User: The target is a nucleoside deaminase from Actinomycetes.

Target sequence: MSGKLDEDDRGYLRMAVELSRSYRDDPRRWPFGAIVVGQGKVLGRGFNQVVELRDPSAHAEIMALRAAGDALGRHGLDDCVLYSSSEPCPMCLAACYWAAVPRVVFAATSRDLADYDFQDLAFYTELGLPAERRSMRENADREELRQDALLAVEDWARRH

Starting minibinder sequence: SPEEVTRGMTPAEIAQAAYDLYQLAARHLEAGDPQAGVEVLRQVKRDYTPIQRNRAMVRVQEDPELFGQIIRLYAKLKAQD

Co-folded model of the target and the binder:
Amino acid sequence: MSGKLDEDDRGYLRMAVELSRSYRDDPRRWPFGAIVVGQGKVLGRGFNQVVELRDPSAHAEIMALRAAGDALGRHGLDDCVLYSSSEPCPMCLAACYWAAVPRVVFAATSRDLADYDFQDLAFYTELGLPAERRSMRENADREELRQDALLAVEDWARRH
Amino acid sequence: SPEEVTRGMTPAEIAQAAYDLYQLAARHLEAGDPQAGVEVLRQVKRDYTPIQRNRAMVRVQEDPELFGQIIRLYAKLKAQD
């Protein structure tokens, strides 16, 4: 009940699903589309451009968030909703958090995408593990570079 | 199991082995034997973890024809299950 979509949500989600068909124009594109809506209108549109831009972060959601930020002249989108043809992967969901987007609406799930070997679900699992159990090797400097980085933060803070 | 199949292999060797299987699956599809291609995909899913397969899939995705062939085979696999 609390998660039931109203007519406006369904209309916007349908637009994101139509954008996901951008592979009809270029077969390099994957079937993912997204829009950002705020102030009663579409502020950003995106489709997958990972291959054509040679950019692993060029997901539909990222492209839509960037477009909305450009349209509004700010990175904060706390008065917006993201509509995505598919459940955002961990990267795209984190981008929504950084933008303070309060709500995300999607159609296909990460489980559905796993049937085609998209790894959104596996990445969620990895990020839920303690760092030492992840397949990603993560190493931190244990010498002077940690302190050098902290001094930059301290200097930046003193200047404001 | 992925542990048994990949024992002693570097991540790069694992990715290459998985990539070779994706190419084999596509060759079966091209030869008119999509079911053999599906069986190769079942093998790759059995023998390599999702993370291991992802490194190989990046190379597959950079080749739109190969990627399309693999997606068509996954659609066939899904229809059988």

Nothing here comes from an assay; all structures and effects on binding are model predictions.

What would you expect if the binder carried Y22M+R53E+I71A+Y74F?

Model: Expect much weaker binding, so the starting design remains the reference. In it, binder Y22 and Y74 hydrogen-bond to target D117, and R53 forms a salt bridge with it. The mutant removes all three bonds and puts the negative E53 beside that aspartate, which probably repels it. A71 still touches target Y116, and a new salt bridge from binder K45 to D117 is apparently too little compensation.

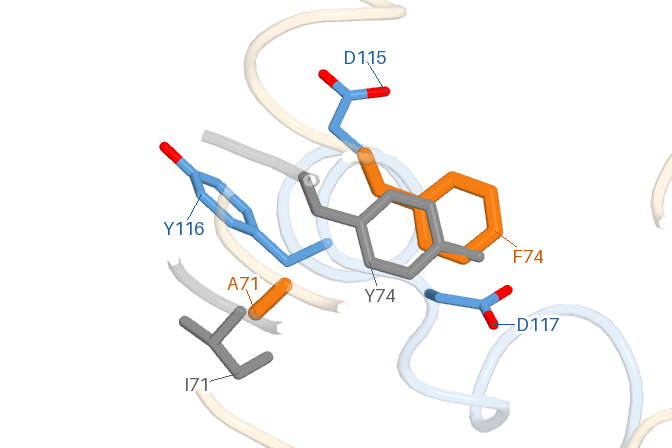
Y74F and I71A near target D115, Y116 and D117, with old side chains gray, new ones orange and target residues blue. Only one of the repeated predictions is pictured each time, with dashes for its possible hydrogen bonds; a bond that most other predictions lack is treated as absent in the text.

User: How would you tag P50T+I71W: better, worse or tie?

Model: Worse, by prediction. T50 keeps the proline's contact with target A122 and adds Q119, while W71 rests on target Y116 as the isoleucine does. Binder K78 loses its packing against target D115. The bulky tryptophan may fit poorly, but the contacts offer no clear explanation.

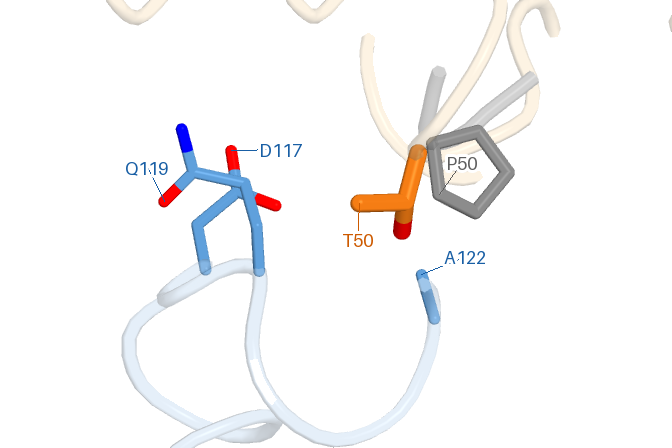
P50T with target D117, Q119 and A122.

User: What is the binding consequence of P50N+P64E+I71W+Y74N?

Model: Decline, and the predicted drop is large. N50 stays on target A122, E64 reaches target P27, and W71 spreads across target P31, Y116 and F118. N74 still hydrogen-bonds to target D117 but no longer packs against it. That bond may be worth little without a larger side chain behind it, though any of the four mutations could contribute.

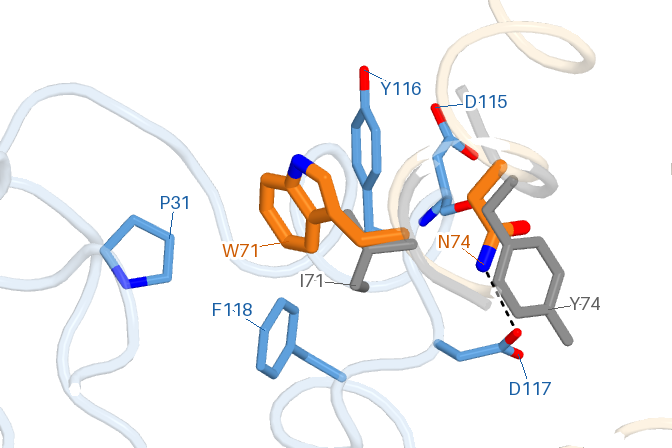
Y74N and I71W with target P31, D115, Y116, D117 and F118.

User: What does P50A+P64I+Y74F+K78F do to target engagement?

Model: Probably much weaker engagement, with no reliable placement of the binder. In the reference, P50 touches target A122 and P64 only grazes target R28. The likelier costs lie on helix 5, where phenylalanines can supply neither Y74's hydrogen bond to target D117 nor K78's salt bridge to target D115.

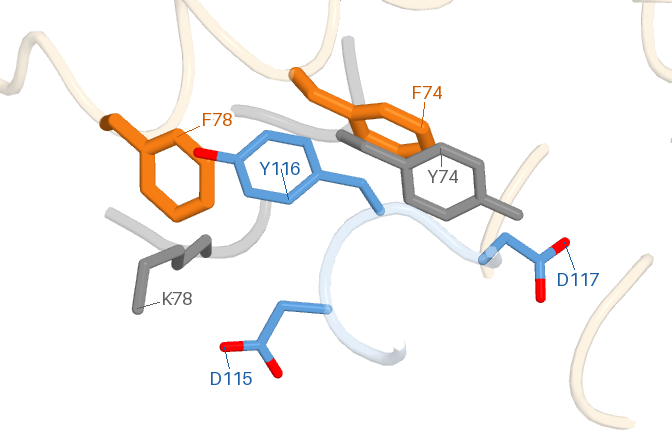
Y74F and K78F, overlaid on the reference pose, with target D115, Y116 and D117.

User: Does Q52E+Q61Y+I71A+Y74R hold the target more firmly than the reference does?

Model: No, far less firmly in the prediction. Y61 adds contacts with target F118 and the D117 backbone, and R74 forms a salt bridge with D117. However, A71 loses touch with target Y116, and binder K78 stops packing on target D115. Position 52 makes no steady contact either way. The new polar bonds may not make up for the lost packing.

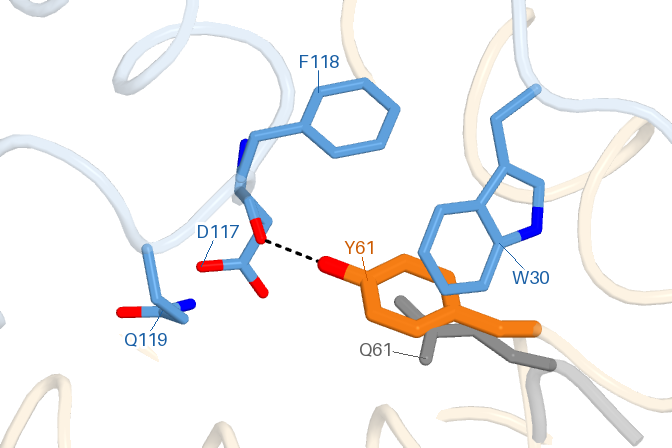
Q61Y with target W30, D117, F118 and Q119.

User: What should I expect from A15E+N54H?

Model: Expect stronger binding, probably, and this mutant becomes the reference. Position 15 has no steady target contact before or after. On helix 4, N54 lies against target Q119 and F123, and the histidine stays on F123, where its flat ring may fit better. Nearby, binder P50 gains packing on Q119 and R53 on target D117. That makes N54H the more plausible cause, although it is not tried alone.

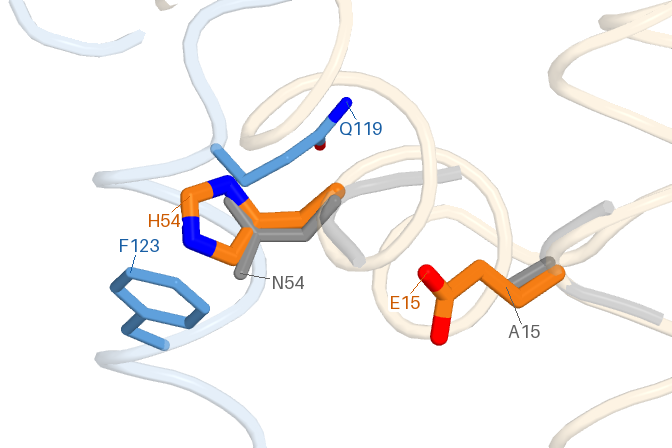
N54H and A15E, with target Q119 and F123.

User: Is Y22F+M57R+F67L+K78Y better, worse or a tie?

Model: Worse by a wide predicted margin, and the model cannot settle on a bound arrangement. The mutant gives up Y22's hydrogen bond to target D117, F67's aromatic ring against target W30 and F118, and K78's charge pairing with target D115. M57 only brushes D117 in the reference. With so much removed together, no single loss can be blamed.

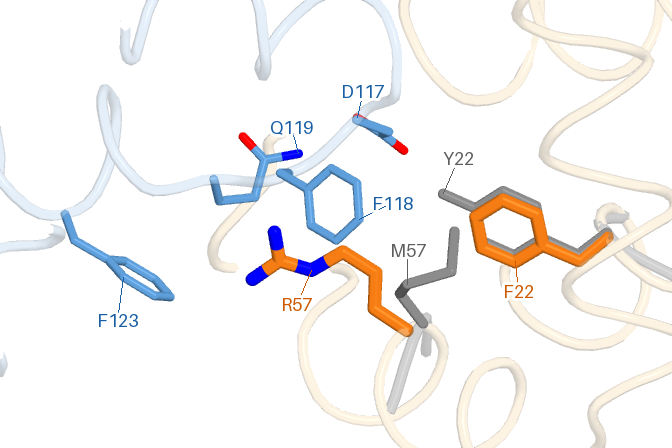
M57R and Y22F, overlaid on the reference pose, with target D117, F118, Q119 and F123.

User: Can you sum up R53T+R55Q+Y74W+K78Y?

Model: Decline, a steep one in the prediction, with no dependable model of the complex. R53 and K78 are the binder's salt-bridge partners for target D117 and D115, and both become neutral, which plausibly matters most. Position 74 also takes a larger ring beside target Y116, whereas R55 has only a glancing contact with target S135 to lose.

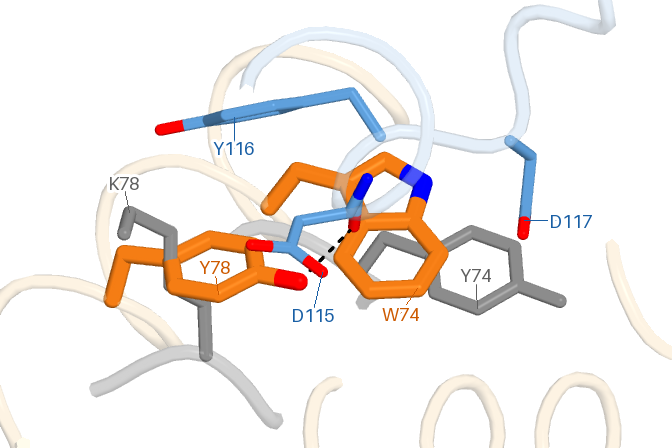
Y74W and K78Y with target D115, Y116 and D117.

User: What do you predict for engagement with I51E+R55K+F67Y+Y74S?

Model: Probably far weaker engagement, and the binder's position is uncertain. I51 packs against target F123 and E126, so a glutamate there would bring charge to an aromatic surface and near another acid. Serine is probably too short to replace Y74 against target Y116 and D117. R55K and F67Y are milder chemically, but their effects cannot be separated out.

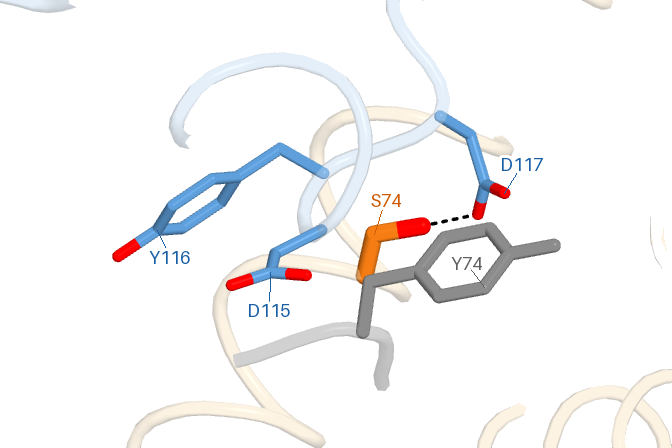
Y74S with target D115, Y116 and D117.

User: Is the target bound more firmly with H54F+Q61Y?

Model: No, it is predicted to be bound much less firmly. F54 packs on target Q119 and F123. Y61 extends the glutamine's contact with target W30 to F118 and adds backbone hydrogen bonds to W30, D117 and F118. Meanwhile, binder P50 and R53 lose the packing they gained with A15E+N54H. The two rings may shift how helix 4 sits, but the contacts do not explain so large a drop.

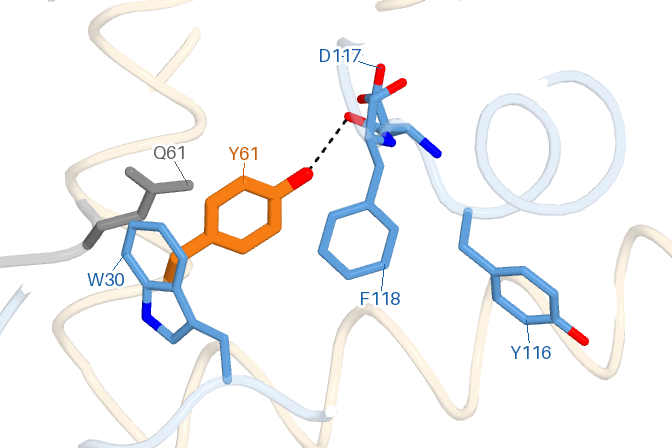
Q61Y with target W30, Y116, D117 and F118.

User: What would you expect of R53E+H54Y+M57A+A75F?

Model: Expect much weaker binding, likely, as no convincing complex emerges. R53E again replaces the salt bridge to target D117 with a like charge, making it the leading suspect. H54Y also enlarges the ring facing target F123, while M57A and A75F alter positions that only skim D117 and target Y116, respectively.

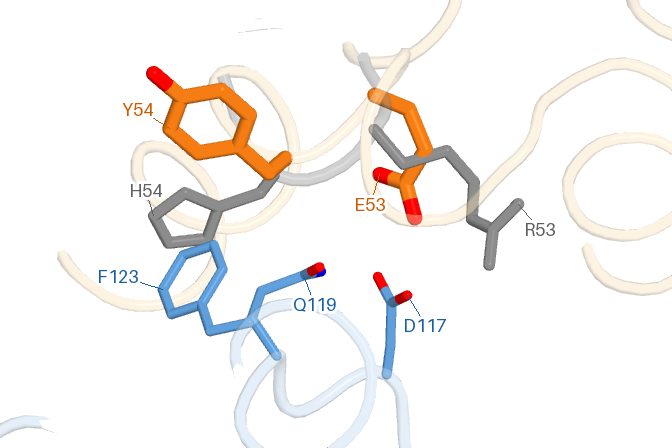
R53E and H54Y with target D117, Q119 and F123.

User: Which tag fits Y22F+K45R+L66F+R72A: better, worse or tie?

Model: Better, as predicted, and it is carried forward as the reference. On helix 3, K45 has no steady target contact, but R45 hydrogen-bonds to the backbone of target D115, perhaps thanks to its longer reach. F22 gives up the tyrosine's hydrogen bond to target D117, so that bond appears dispensable here. Positions 66 and 72 stay clear of the target. K45R offers the visible explanation, though the gain belongs to all four together.

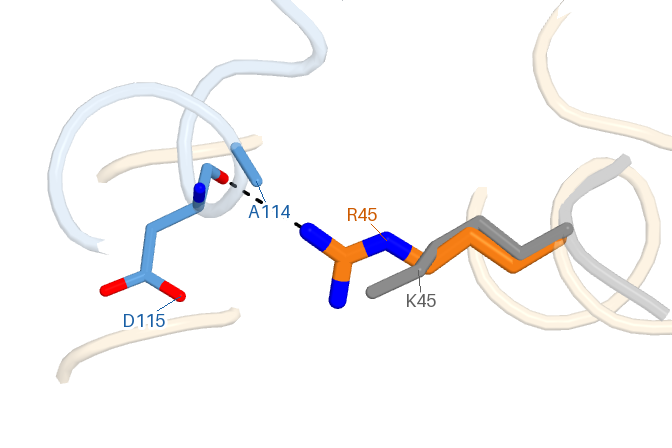
K45R with target A114 and D115.

User: What verdict describes the effect of K76R+L77M on binding?

Model: None, or close to it in the prediction, so the reference stays. Both swaps are conservative, and neither helix 5 position steadily contacts the target before or after. A few contacts appear elsewhere, including a salt bridge from binder R45 to target D117, without evident benefit.

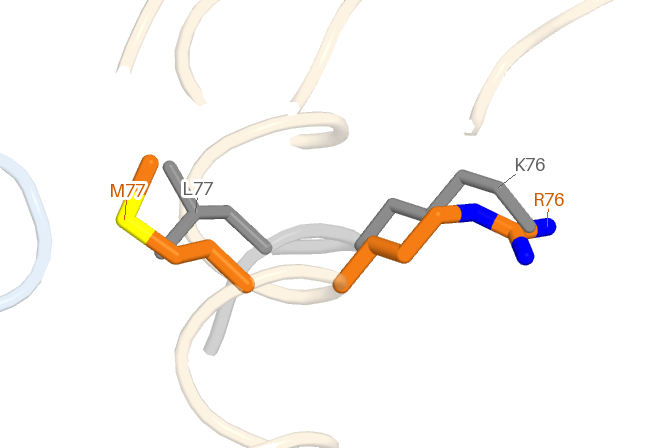
K76R and L77M, with no target residue close enough to be drawn.

User: How does S1N+P11E affect target engagement?

Model: Probably no real change in engagement, and the mutations are not kept. The binder's first residue has no steady target contact as serine or asparagine. P11 has none either, and E11 merely grazes target S135, so the main interface is left as it is.

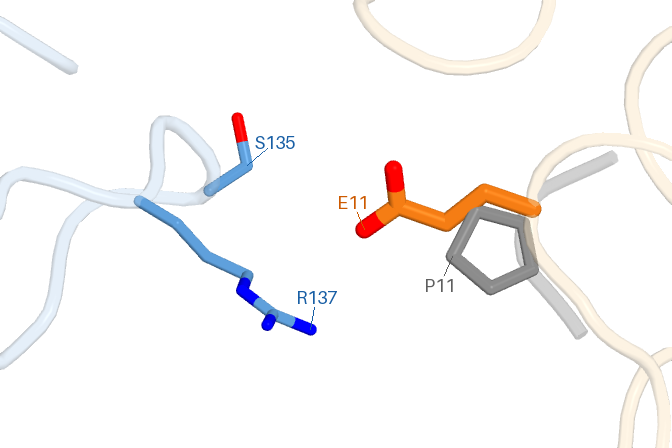
P11E with target S135 and R137.

User: Does F22A+Y74K give a firmer hold than the reference?

Model: No, the modelled hold is far weaker. K74 still lies against target Y116 and D117 and replaces the tyrosine's hydrogen bond with a salt bridge. A22 loses the slight contact F22 has with D117, and binder R53 stops packing there. As with Y74R, adding a positive charge does not rescue the mutant. A flexible, charged chain may cover this spot poorly, or shrinking F22 may remove support within the binder.

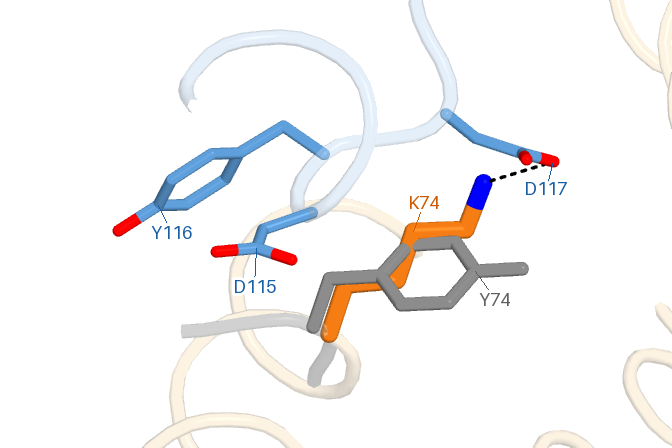
Y74K with target D115, Y116 and D117.

User: What would you expect with P50A+Y74L?

Model: Expect roughly unchanged binding, which leaves the reference in place. A50 keeps contact with target Q119 but loses A122. L74 cannot hydrogen-bond to target D117, yet still packs against both it and Y116. Binder R45 gains a salt bridge to D117, while R53 loses packing there. This suggests that hydrophobic bulk at position 74 can be enough, at least with R45 available to pair with the aspartate.

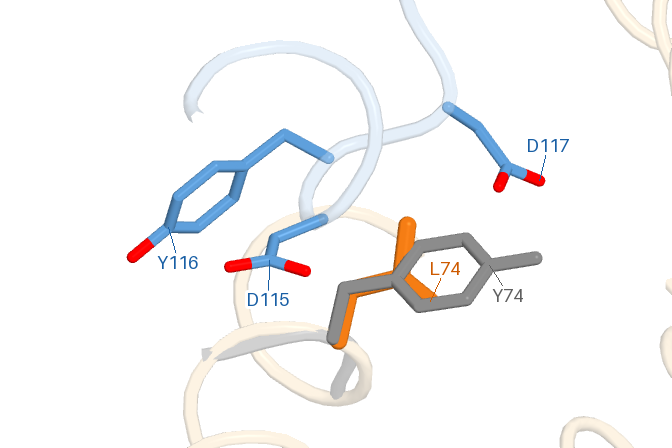
Y74L with target D115, Y116 and D117.

User: Better, worse or tie for F67Y+I71V+Y74V+A75I?

Model: Worse, with a large predicted loss. Helix 5 gives up contact along its length: Y67 keeps target W30 but loses F118, V71 and I75 make no steady contact, and V74 reaches target Y116 but not D117. Binder R53 also loses its salt bridge to D117, although R45 gains one. The valines are probably too short to fill the space their predecessors occupy.

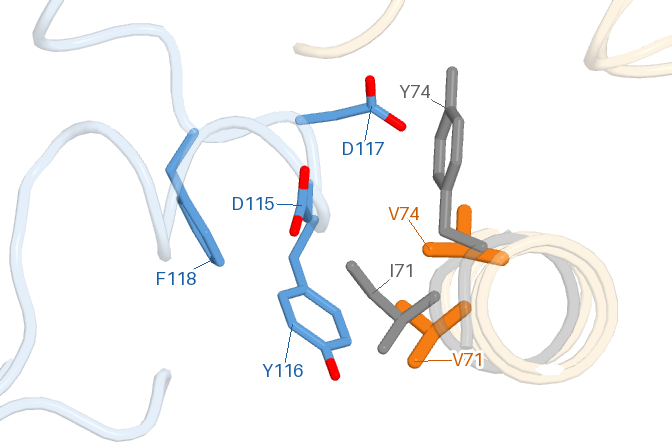
Y74V and I71V with target D115, Y116, D117 and F118.

User: What follows from P50K+R53A+P64F+Y74W?

Model: Decline, predicted to be severe, with no trustworthy binding position. R53A removes the salt bridge and packing at target D117, and Y74W may crowd the same area. P50K puts a long, charged chain where proline meets target Q119 and A122, while P64F adds bulk near target P27 and R28. Their individual costs are unresolved.

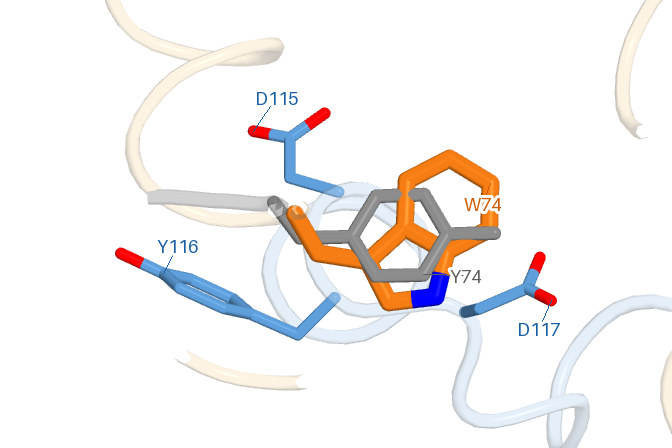
Y74W, overlaid on the reference pose, with target D115, Y116 and D117.

User: Which design comes out best overall?

Model: The one carrying A15E+Y22F+K45R+N54H+L66F+R72A. It is predicted to bind better than the starting design, and its interface is modelled with confidence.

Its sequence is: SPEEVTRGMTPAEIEQAAYDLFQLAARHLEAGDPQAGVEVLRQVRRDYTPIQRHRAMVRVQEDPEFFGQIIALYAKLKAQD

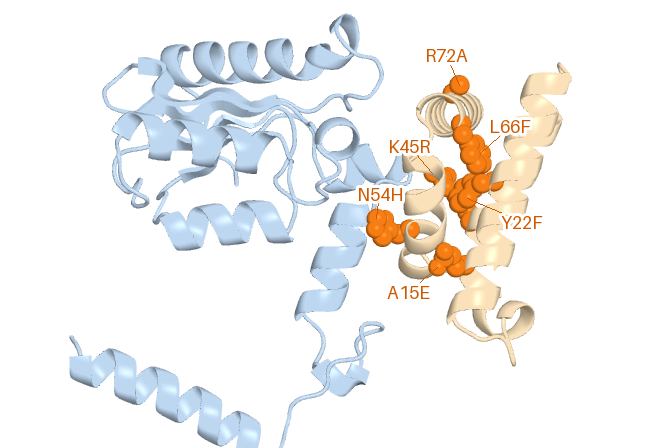
The final complex, with the target pale blue, the binder pale orange and side chains that differ from the start as orange spheres.

User: What does this target want from a binder?

Model: The predictions favor positive side chains around target D115 and D117, with close packing on the neighboring aromatic residues. Binder R53 pairs with D117, K78 pairs with D115, and R45 reaches the D115 backbone.

On binder helix 4, they favor a compact residue at 50 by target Q119 and A122, the hydrophobic I51 against F123 and E126, histidine at 54 on F123, and Q61 beside W30. On helix 5, they favor F67 against target W30 and F118, I71 against Y116, and a sizable uncharged residue at 74 covering Y116 and D117. Tyrosine serves there, and leucine ties when paired with P50A.

They weigh against removing or reversing the charge at binder position 53, aromatics at 78, tyrosine at 61, smaller residues or tryptophan at 71, and short, charged or oversized side chains at 74. These warnings all come from combined mutations, so they are firmer as a pattern than for any one position. Extra contacts alone do not ensure better predicted binding, especially when existing packing is lost.